Researcher: The target is an ArnR1-like winged helix-turn-helix protein from the Lokiarchaeota archaeon Loki_b32: MDLERLQESVERIKGIIKYICSHLRFSASEIEDNCKIARTTVNRYLKIWCNEKYIIWRKNRDSRNNSAYKEYEVTEKGLVIFSNFLSAVISI

The starting antibody Fv is: VH: QVQLVQSGAEVKKPGASVKVSCKASGYALVIGYINWVRQAPGQGLEWMGLIDLEDGETNYAQKLQGRVTMTTDTSTSTAYMELRSLRSDDTAVYYCAREFPGRGMIYWGQGTLVTVSS VL: DIQMTQSPSSLSASVGDRVTITCKASQNIGTDLGWYQQKPGKAPKRLIYSASSLASGVPSRFSGSGSGTEFTLTISNLQPEDFATYYCQQSYSGRNTFGQGTKLEIK

Predicted complex (target, then binder):
Amino acid sequence: MDLERLQESVERIKGIIKYICSHLRFSASEIEDNCKIARTTVNRYLKIWCNEKYIIWRKNRDSRNNSAYKEYEVTEKGLVIFSNFLSAVISI
Amino acid sequence: QVQLVQSGAEVKKPGASVKVSCKASGYALVIGYINWVRQAPGQGLEWMGLIDLEDGETNYAQKLQGRVTMTTDTSTSTAYMELRSLRSDDTAVYYCAREFPGRGMIYWGQGTLVTVSS
Amino acid sequence: DIQMTQSPSSLSASVGDRVTITCKASQNIGTDLGWYQQKPGKAPKRLIYSASSLASGVPSRFSGSGSGTEFTLTISNLQPEDFATYYCQQSYSGRNTFGQGTKLEIK
Repeated sequence: MDLERLQESVERIKGIIKYICSHLRFSASEIEDNCKIARTTVNRYLKIWCNEKYIIWRKNRDSRNNSAYKEYEVTEKGLVIFSNFLSAVISI
Repeated sequence: QVQLVQSGAEVKKPGASVKVSCKASGYALVIGYINWVRQAPGQGLEWMGLIDLEDGETNYAQKLQGRVTMTTDTSTSTAYMELRSLRSDDTAVYYCAREFPGRGMIYWGQGTLVTVSS
Repeated sequence: DIQMTQSPSSLSASVGDRVTITCKASQNIGTDLGWYQQKPGKAPKRLIYSASSLASGVPSRFSGSGSGTEFTLTISNLQPEDFATYYCQQSYSGRNTFGQGTKLEIK
């Protein structure tokens, strides 16, 4: 196990969690753009967190090009879990 | 099992100060805001201010600017509100409330009655 | 600060009725509006956030609508436990002001 790669992974997760807990609604592209994380990595975390019911989504449409996208929101369960994760990571 | 538990009722004289505590359990105070809201007897809710849990920045109601201080102690998961130079019209129930951006005030403390009388 | 004006100040209704409470903001607040219920001696309880999103555990007979400056809370099929005071609250620009409240009483 490479400790530098593990630390990079924790920092990516921390960055995503800070972003999604600070915004009522968000998309995969907004996380990609604001957190500088590849879409495939973002989609993997979003899939896991949807499965755990930490986040939910609904279909929305971009009014500029009328394309469909997933609009996410952190659930109350997610807010608890994510807050406790950030507290643990920050204090280490 | 998120709870916000506030300190007990207080009786104060005009000119004194009061400091109300708000302890969180089951929930870390590291993101979002703690708001303070008061309610005078028979009156509506009055927002007093908030503290941003990430950076400690505060935003106070204009009427209370200069008389109020809001702080947190993350090691004890406790928020504090201090109101100075008390007047009889500061008699109220004081609430703390946990806010997350866009979601409003999700969790509320039980309230703390502060009575200011001579 | 942004002023929030509720109407009516008080309202009498019967079990089973539909009631509507309105809230006006002094400026455009988008959808940054919540609704809260308060019973005597109790802390407020969140009903609606982001103008129309129903809070967890709140019955579906509660609904919110509106954007910009004008918002409504609708309670359908009133139940005995719904007789309380209701507040709107704006969260635009990190300064959170409440409307003056609407007392809903049993007729």

How does it sit?

Modeller: Every structure and outcome here comes from prediction, not laboratory measurement. Numbering is sequential along each chain; H: and L: mark the antibody's heavy and light chains, and unprefixed residues are the target's.

CDR-H1 lies along the helix carrying V80, S83, N84, L86 and S87. CDR-H3 rests against S22, L24 and L79. H:E54 forms a salt bridge with K18, and L:R46 with E76. L:Y49 meets L24 and E73, while L:S50 and L:S53 hydrogen-bond to R25.

Researcher: Each trial starts from the parent sequence, the best so far. Suppose I say H:Y107->F, in CDR-H3, would impair recognition. True?

Modeller: Not true; predicted recognition stays about steady. Tyrosine grazes E76 and V80. Phenylalanine, lacking the hydroxyl, packs against V80, but H:Y27 loses its own contact there, so the changes may cancel. The parent sequence stays.

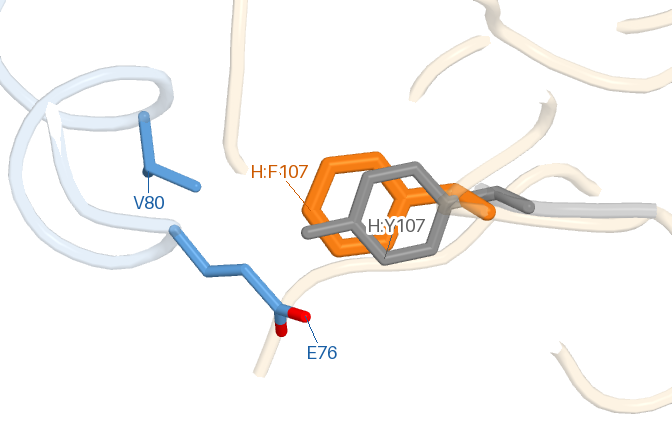
H:Y107->F near E76 and V80, with the old side chain gray, the new one orange and target residues blue. The close-ups each come from a single predicted structure, whose polar contacts are dashed; only those that persist from model to model count as bonds in the text.

Researcher: Assess whether H:A28->S in CDR-H1, with H:G102->V in CDR-H3, damages binding.

Modeller: It does; predicted binding suffers badly. In the parent sequence, the alanine's backbone hydrogen-bonds to N84 and the glycine brushes L24. The variant has no reliable placement, and this trial cannot apportion blame.

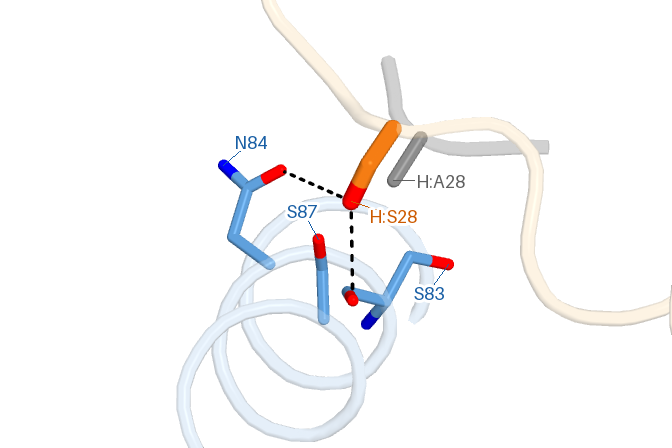
H:A28->S with S83, N84 and S87.

Researcher: If L:S50->M and L:S53->G, in CDR-L2, were the only differences, would binding remain the same?

Modeller: No, it is predicted to decrease. Both serines hydrogen-bond to R25, and neither replacement offers a hydroxyl. That could explain the loss, though the variant's position is too uncertain to tell.

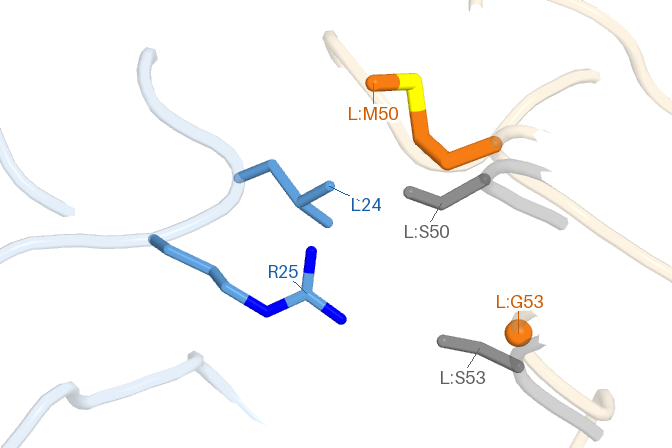
L:S50->M and L:S53->G beside L24 and R25.

Researcher: Is H:I31->W in CDR-H1, with framework swap L:Y49->W, bad news?

Modeller: Yes, modelled binding falls sharply. The isoleucine nestles against C21, S83 and L86; the tyrosine contacts L24 and hydrogen-bonds to E73. No convincing complex emerges. Either tryptophan might be too bulky.

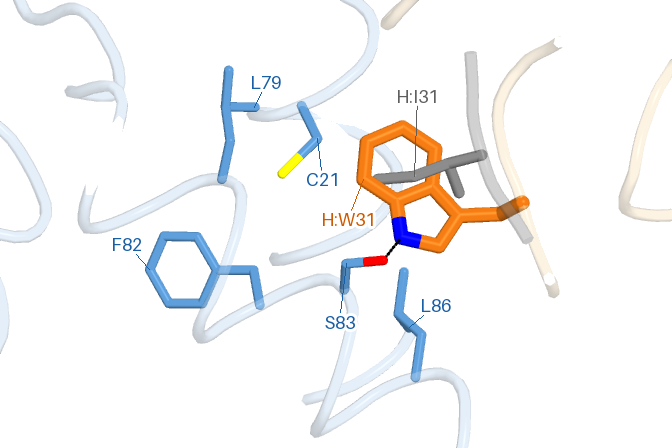
H:I31->W with C21, L79, F82, S83 and L86.

Researcher: Would an H:R103->H variant, changed in CDR-H3, lose its grip?

Modeller: No, its predicted grip tightens. Arginine lies against L24 and L79; histidine keeps both and adds E73. A compact, mostly neutral ring may suit those leucines better than a long, charged side chain. This becomes the parent sequence.

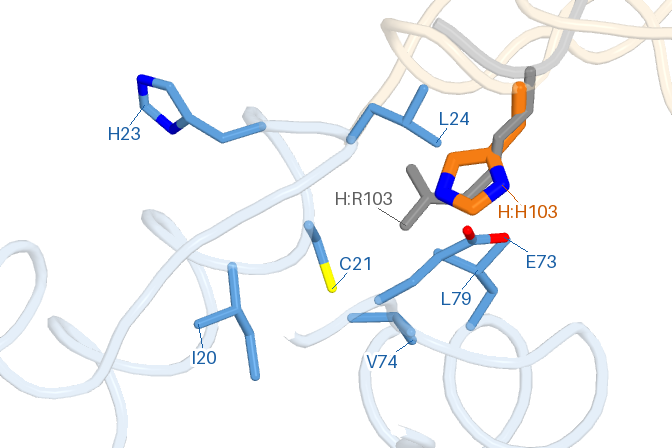
H:R103->H among L24, E73, L79 and neighbouring target residues.

Researcher: H:G102->T, next door, would impair recognition. True?

Modeller: True, predicted recognition is severely impaired. Glycine only skims L24, yet with threonine the antibody finds no dependable pose. The loop may need glycine's small size or backbone freedom, which could also explain the earlier valine result.

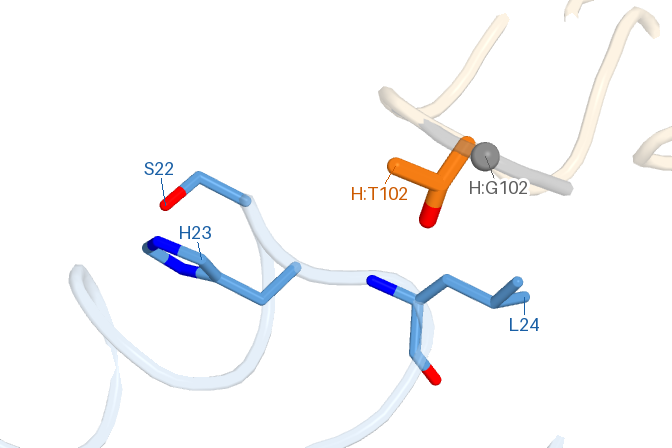
H:G102->T beside S22, H23 and L24.

Researcher: Assess whether H:P101->R in CDR-H3, with L:D32->G in CDR-L1, damages binding.

Modeller: It doesn't; predicted binding improves, and both swaps join the parent sequence. Proline packs against S22, whereas arginine just brushes S22 and L24. Neither residue at L:32 holds a lasting target contact. The contacts don't explain the gain, and neither swap can be credited alone.

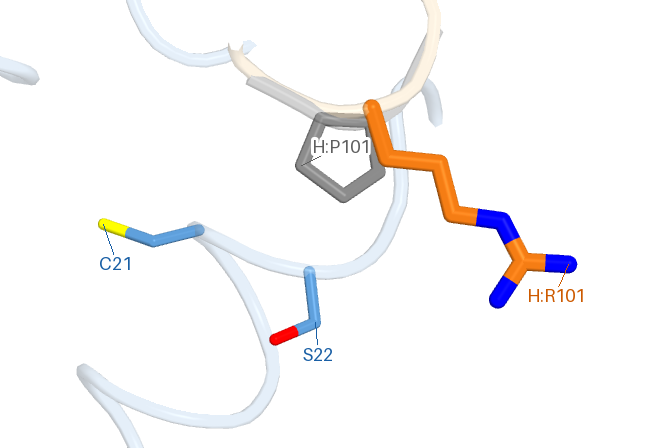
H:P101->R near C21 and S22.

Researcher: With H:Y107->H in CDR-H3 and L:S50->D in CDR-L2, would binding remain the same?

Modeller: No, it is expected to increase. L:S50 by now only grazes L24 and R25; aspartate packs against L24 and forms a salt bridge with R25. At H:107, light contact with E76 and V80 shrinks to V80 alone. The charge pairing is a plausible cause, though it isn't isolated. Both swaps carry forward.

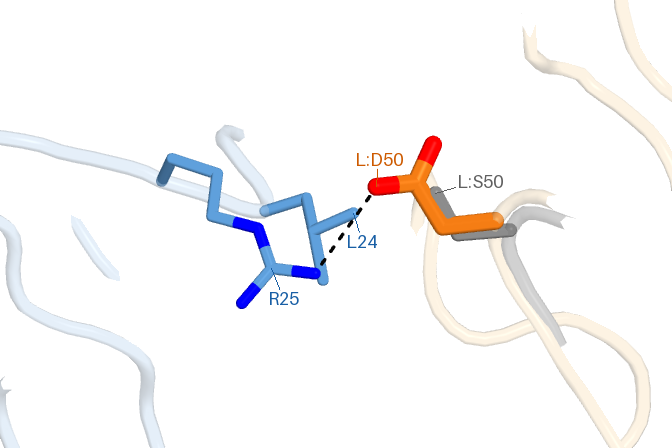
L:S50->D beside L24 and R25.

Researcher: Is H:G102->Y, in CDR-H3, bad news?

Modeller: Yes, predicted binding suffers heavily. Tyrosine packs against H23 and L24, where glycine merely brushes L24, and H:I31 shifts from K18 toward C21 and S83. Added contact is no guarantee: as with threonine, replacing glycine may distort the loop.

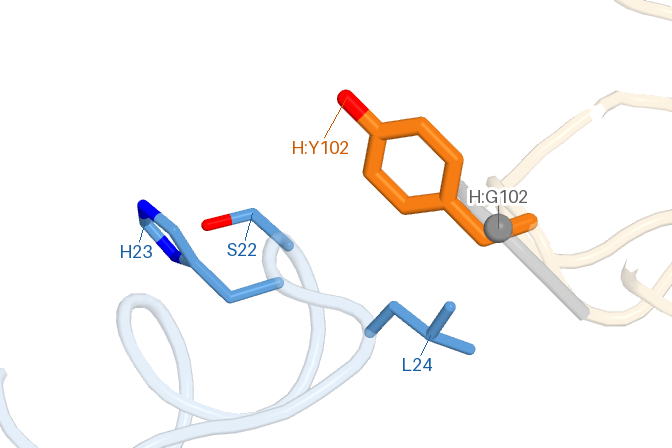
H:G102->Y with S22, H23 and L24.

Researcher: Would the framework swap L:Y49->D loosen the grip?

Modeller: Yes, the modelled grip loosens greatly, leaving no trustworthy pose. Tyrosine covers L24 and E73 and hydrogen-bonds to the latter. Aspartate removes the ring and would put negative charge near that glutamate. Tyrosine's particular shape and hydroxyl probably matter, consistent with the earlier tryptophan pair.

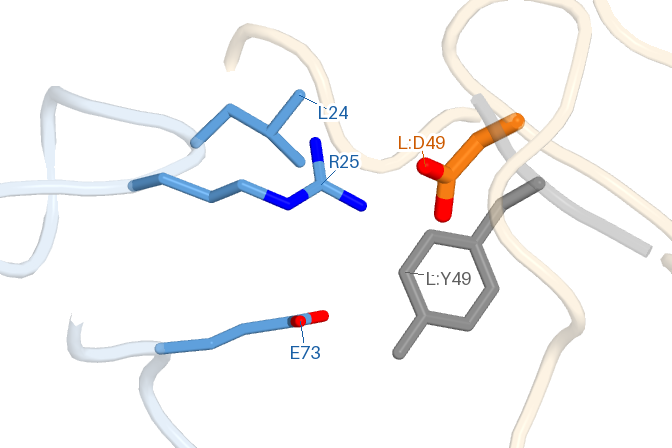
L:Y49->D with L24, R25 and E73.

Researcher: H:A28->I in CDR-H1, with H:F100->Y in CDR-H3, would impair recognition. True?

Modeller: True, predicted recognition drops steeply. Isoleucine packs against S87, and its backbone hydrogen bond goes there instead of to N84. Tyrosine keeps phenylalanine's contact with L79 and adds hydrogen bonds to S83 and the L79 backbone. H:Y27 loses V80. The new bonds may come at the cost of displacing CDR-H1, but either swap could be responsible.

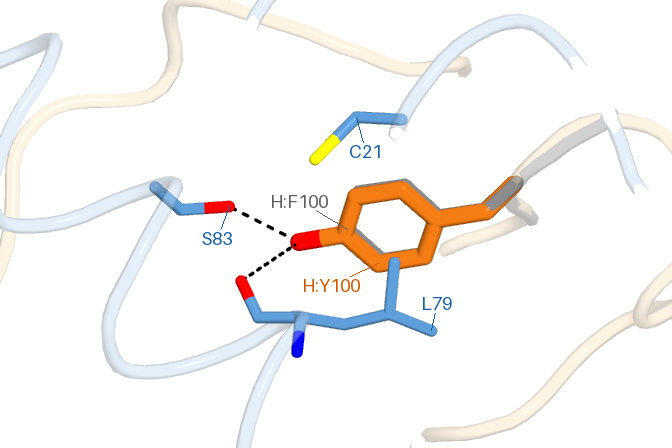
H:F100->Y with C21, L79 and S83.

Researcher: Assess whether H:V30->Q, in CDR-H1, damages binding.

Modeller: It does; predicted binding suffers. Valine now sits against L86, S87 and I90. Glutamine keeps the first two but loses I90, although H:I31 picks up C21. A polar amide likely suits this largely greasy patch less well.

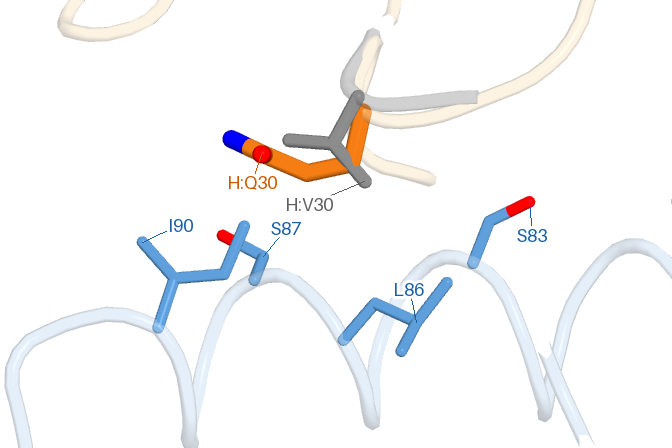
H:V30->Q with S83, L86, S87 and I90.

Researcher: If H:G26->R, in CDR-H1, were the only difference, would binding remain the same?

Modeller: Yes, about the same in the prediction. Both residues hydrogen-bond to N84 through the backbone, which may be why the side chain matters little. H:A28 gains packing against N84 and H:I31 against S83, without clear benefit. The parent sequence keeps glycine.

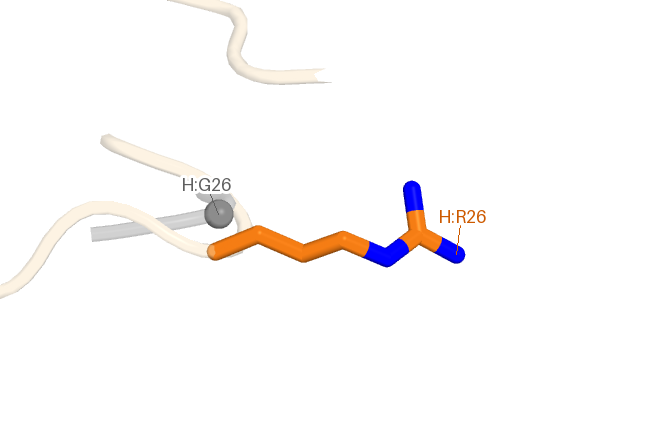
H:G26->R, with no target residue close enough to be drawn.

Researcher: Is H:I106->A in CDR-H3, with L:G32->A in CDR-L1, bad news?

Modeller: Yes, computed binding is far weaker. H:106 trades a faint touch of L79 for one of E76, and L:32 still has no persistent target contact. H:V30 loses L86, while H:I31 moves from K18 toward C21 and S83. Such small direct changes explain little; either swap might disturb how the loops are supported.

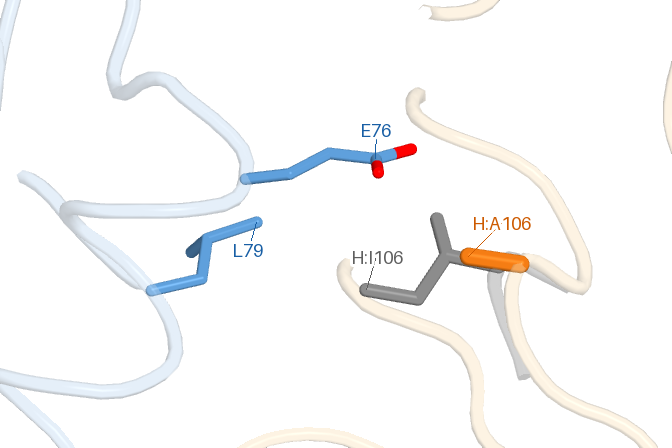
H:I106->A near E76 and L79.

Researcher: With H:R98->F in CDR-H3 and L:S53->D in CDR-L2, would the antibody lose its grip?

Modeller: Yes, its predicted grip loosens. Arginine grazes S83, whereas phenylalanine packs against L79. Aspartate replaces serine's hydrogen bond to R25 with salt bridges to R25 and R58, but sits near the like-charged E73. H:I31 gains contacts, while H:V2 loses V80, H:G26 loses N84 and H:V30 loses L86. Repulsion or a shifted heavy chain could outweigh the gains.

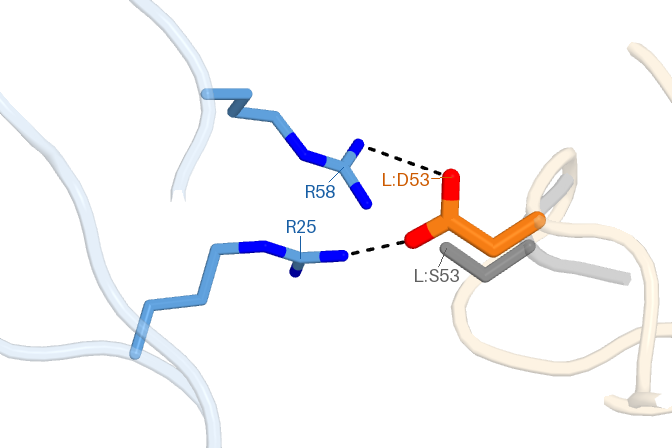
L:S53->D with R25 and R58.

Researcher: Which design comes out best?

Modeller: The one carrying H:P101->R, H:R103->H, H:Y107->H, L:D32->G and L:S50->D. It is predicted to bind far better than the start, with a confidently modelled interface: VH: QVQLVQSGAEVKKPGASVKVSCKASGYALVIGYINWVRQAPGQGLEWMGLIDLEDGETNYAQKLQGRVTMTTDTSTSTAYMELRSLRSDDTAVYYCAREFRGHGMIHWGQGTLVTVSS VL: DIQMTQSPSSLSASVGDRVTITCKASQNIGTGLGWYQQKPGKAPKRLIYDASSLASGVPSRFSGSGSGTEFTLTISNLQPEDFATYYCQQSYSGRNTFGQGTKLEIK

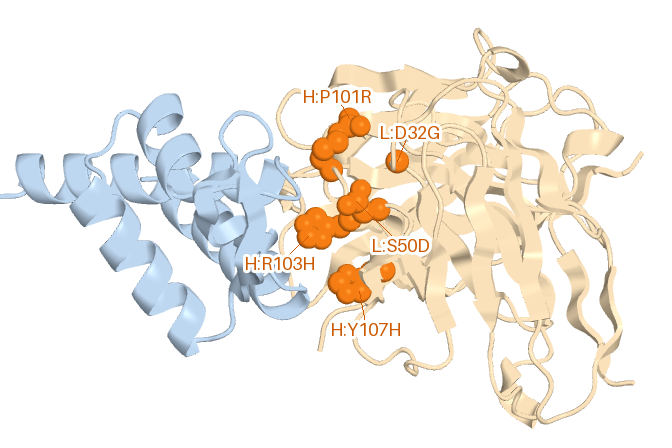
The final complex, with the target pale blue, the antibody pale orange and side chains differing from the start as orange spheres.

Researcher: What does this target want from a binder?

Modeller: The predictions favor nonpolar packing along the helix: H:V2 and H:Y27 on V80, H:F100 on L79, H:I31 on L86, and a small hydrophobic H:V30 reaching I90. Backbone hydrogen bonds from H:G26 and H:A28 hold N84.

Around L24 and E73, they favor the rings of H:H103 and L:Y49, with glycine at H:102. The best design also pairs opposite charges: H:E54 with K18, L:R46 with E76, and L:D50 with R25, supported by neutral L:S53.

They argue against enlarging H:G102, putting a polar amide at H:30 or placing aspartate at L:49. Paired swaps also suggest caution with removing both hydrogen-bonding partners of R25, and with adding contacts that cost CDR-H1 its hold on the helix.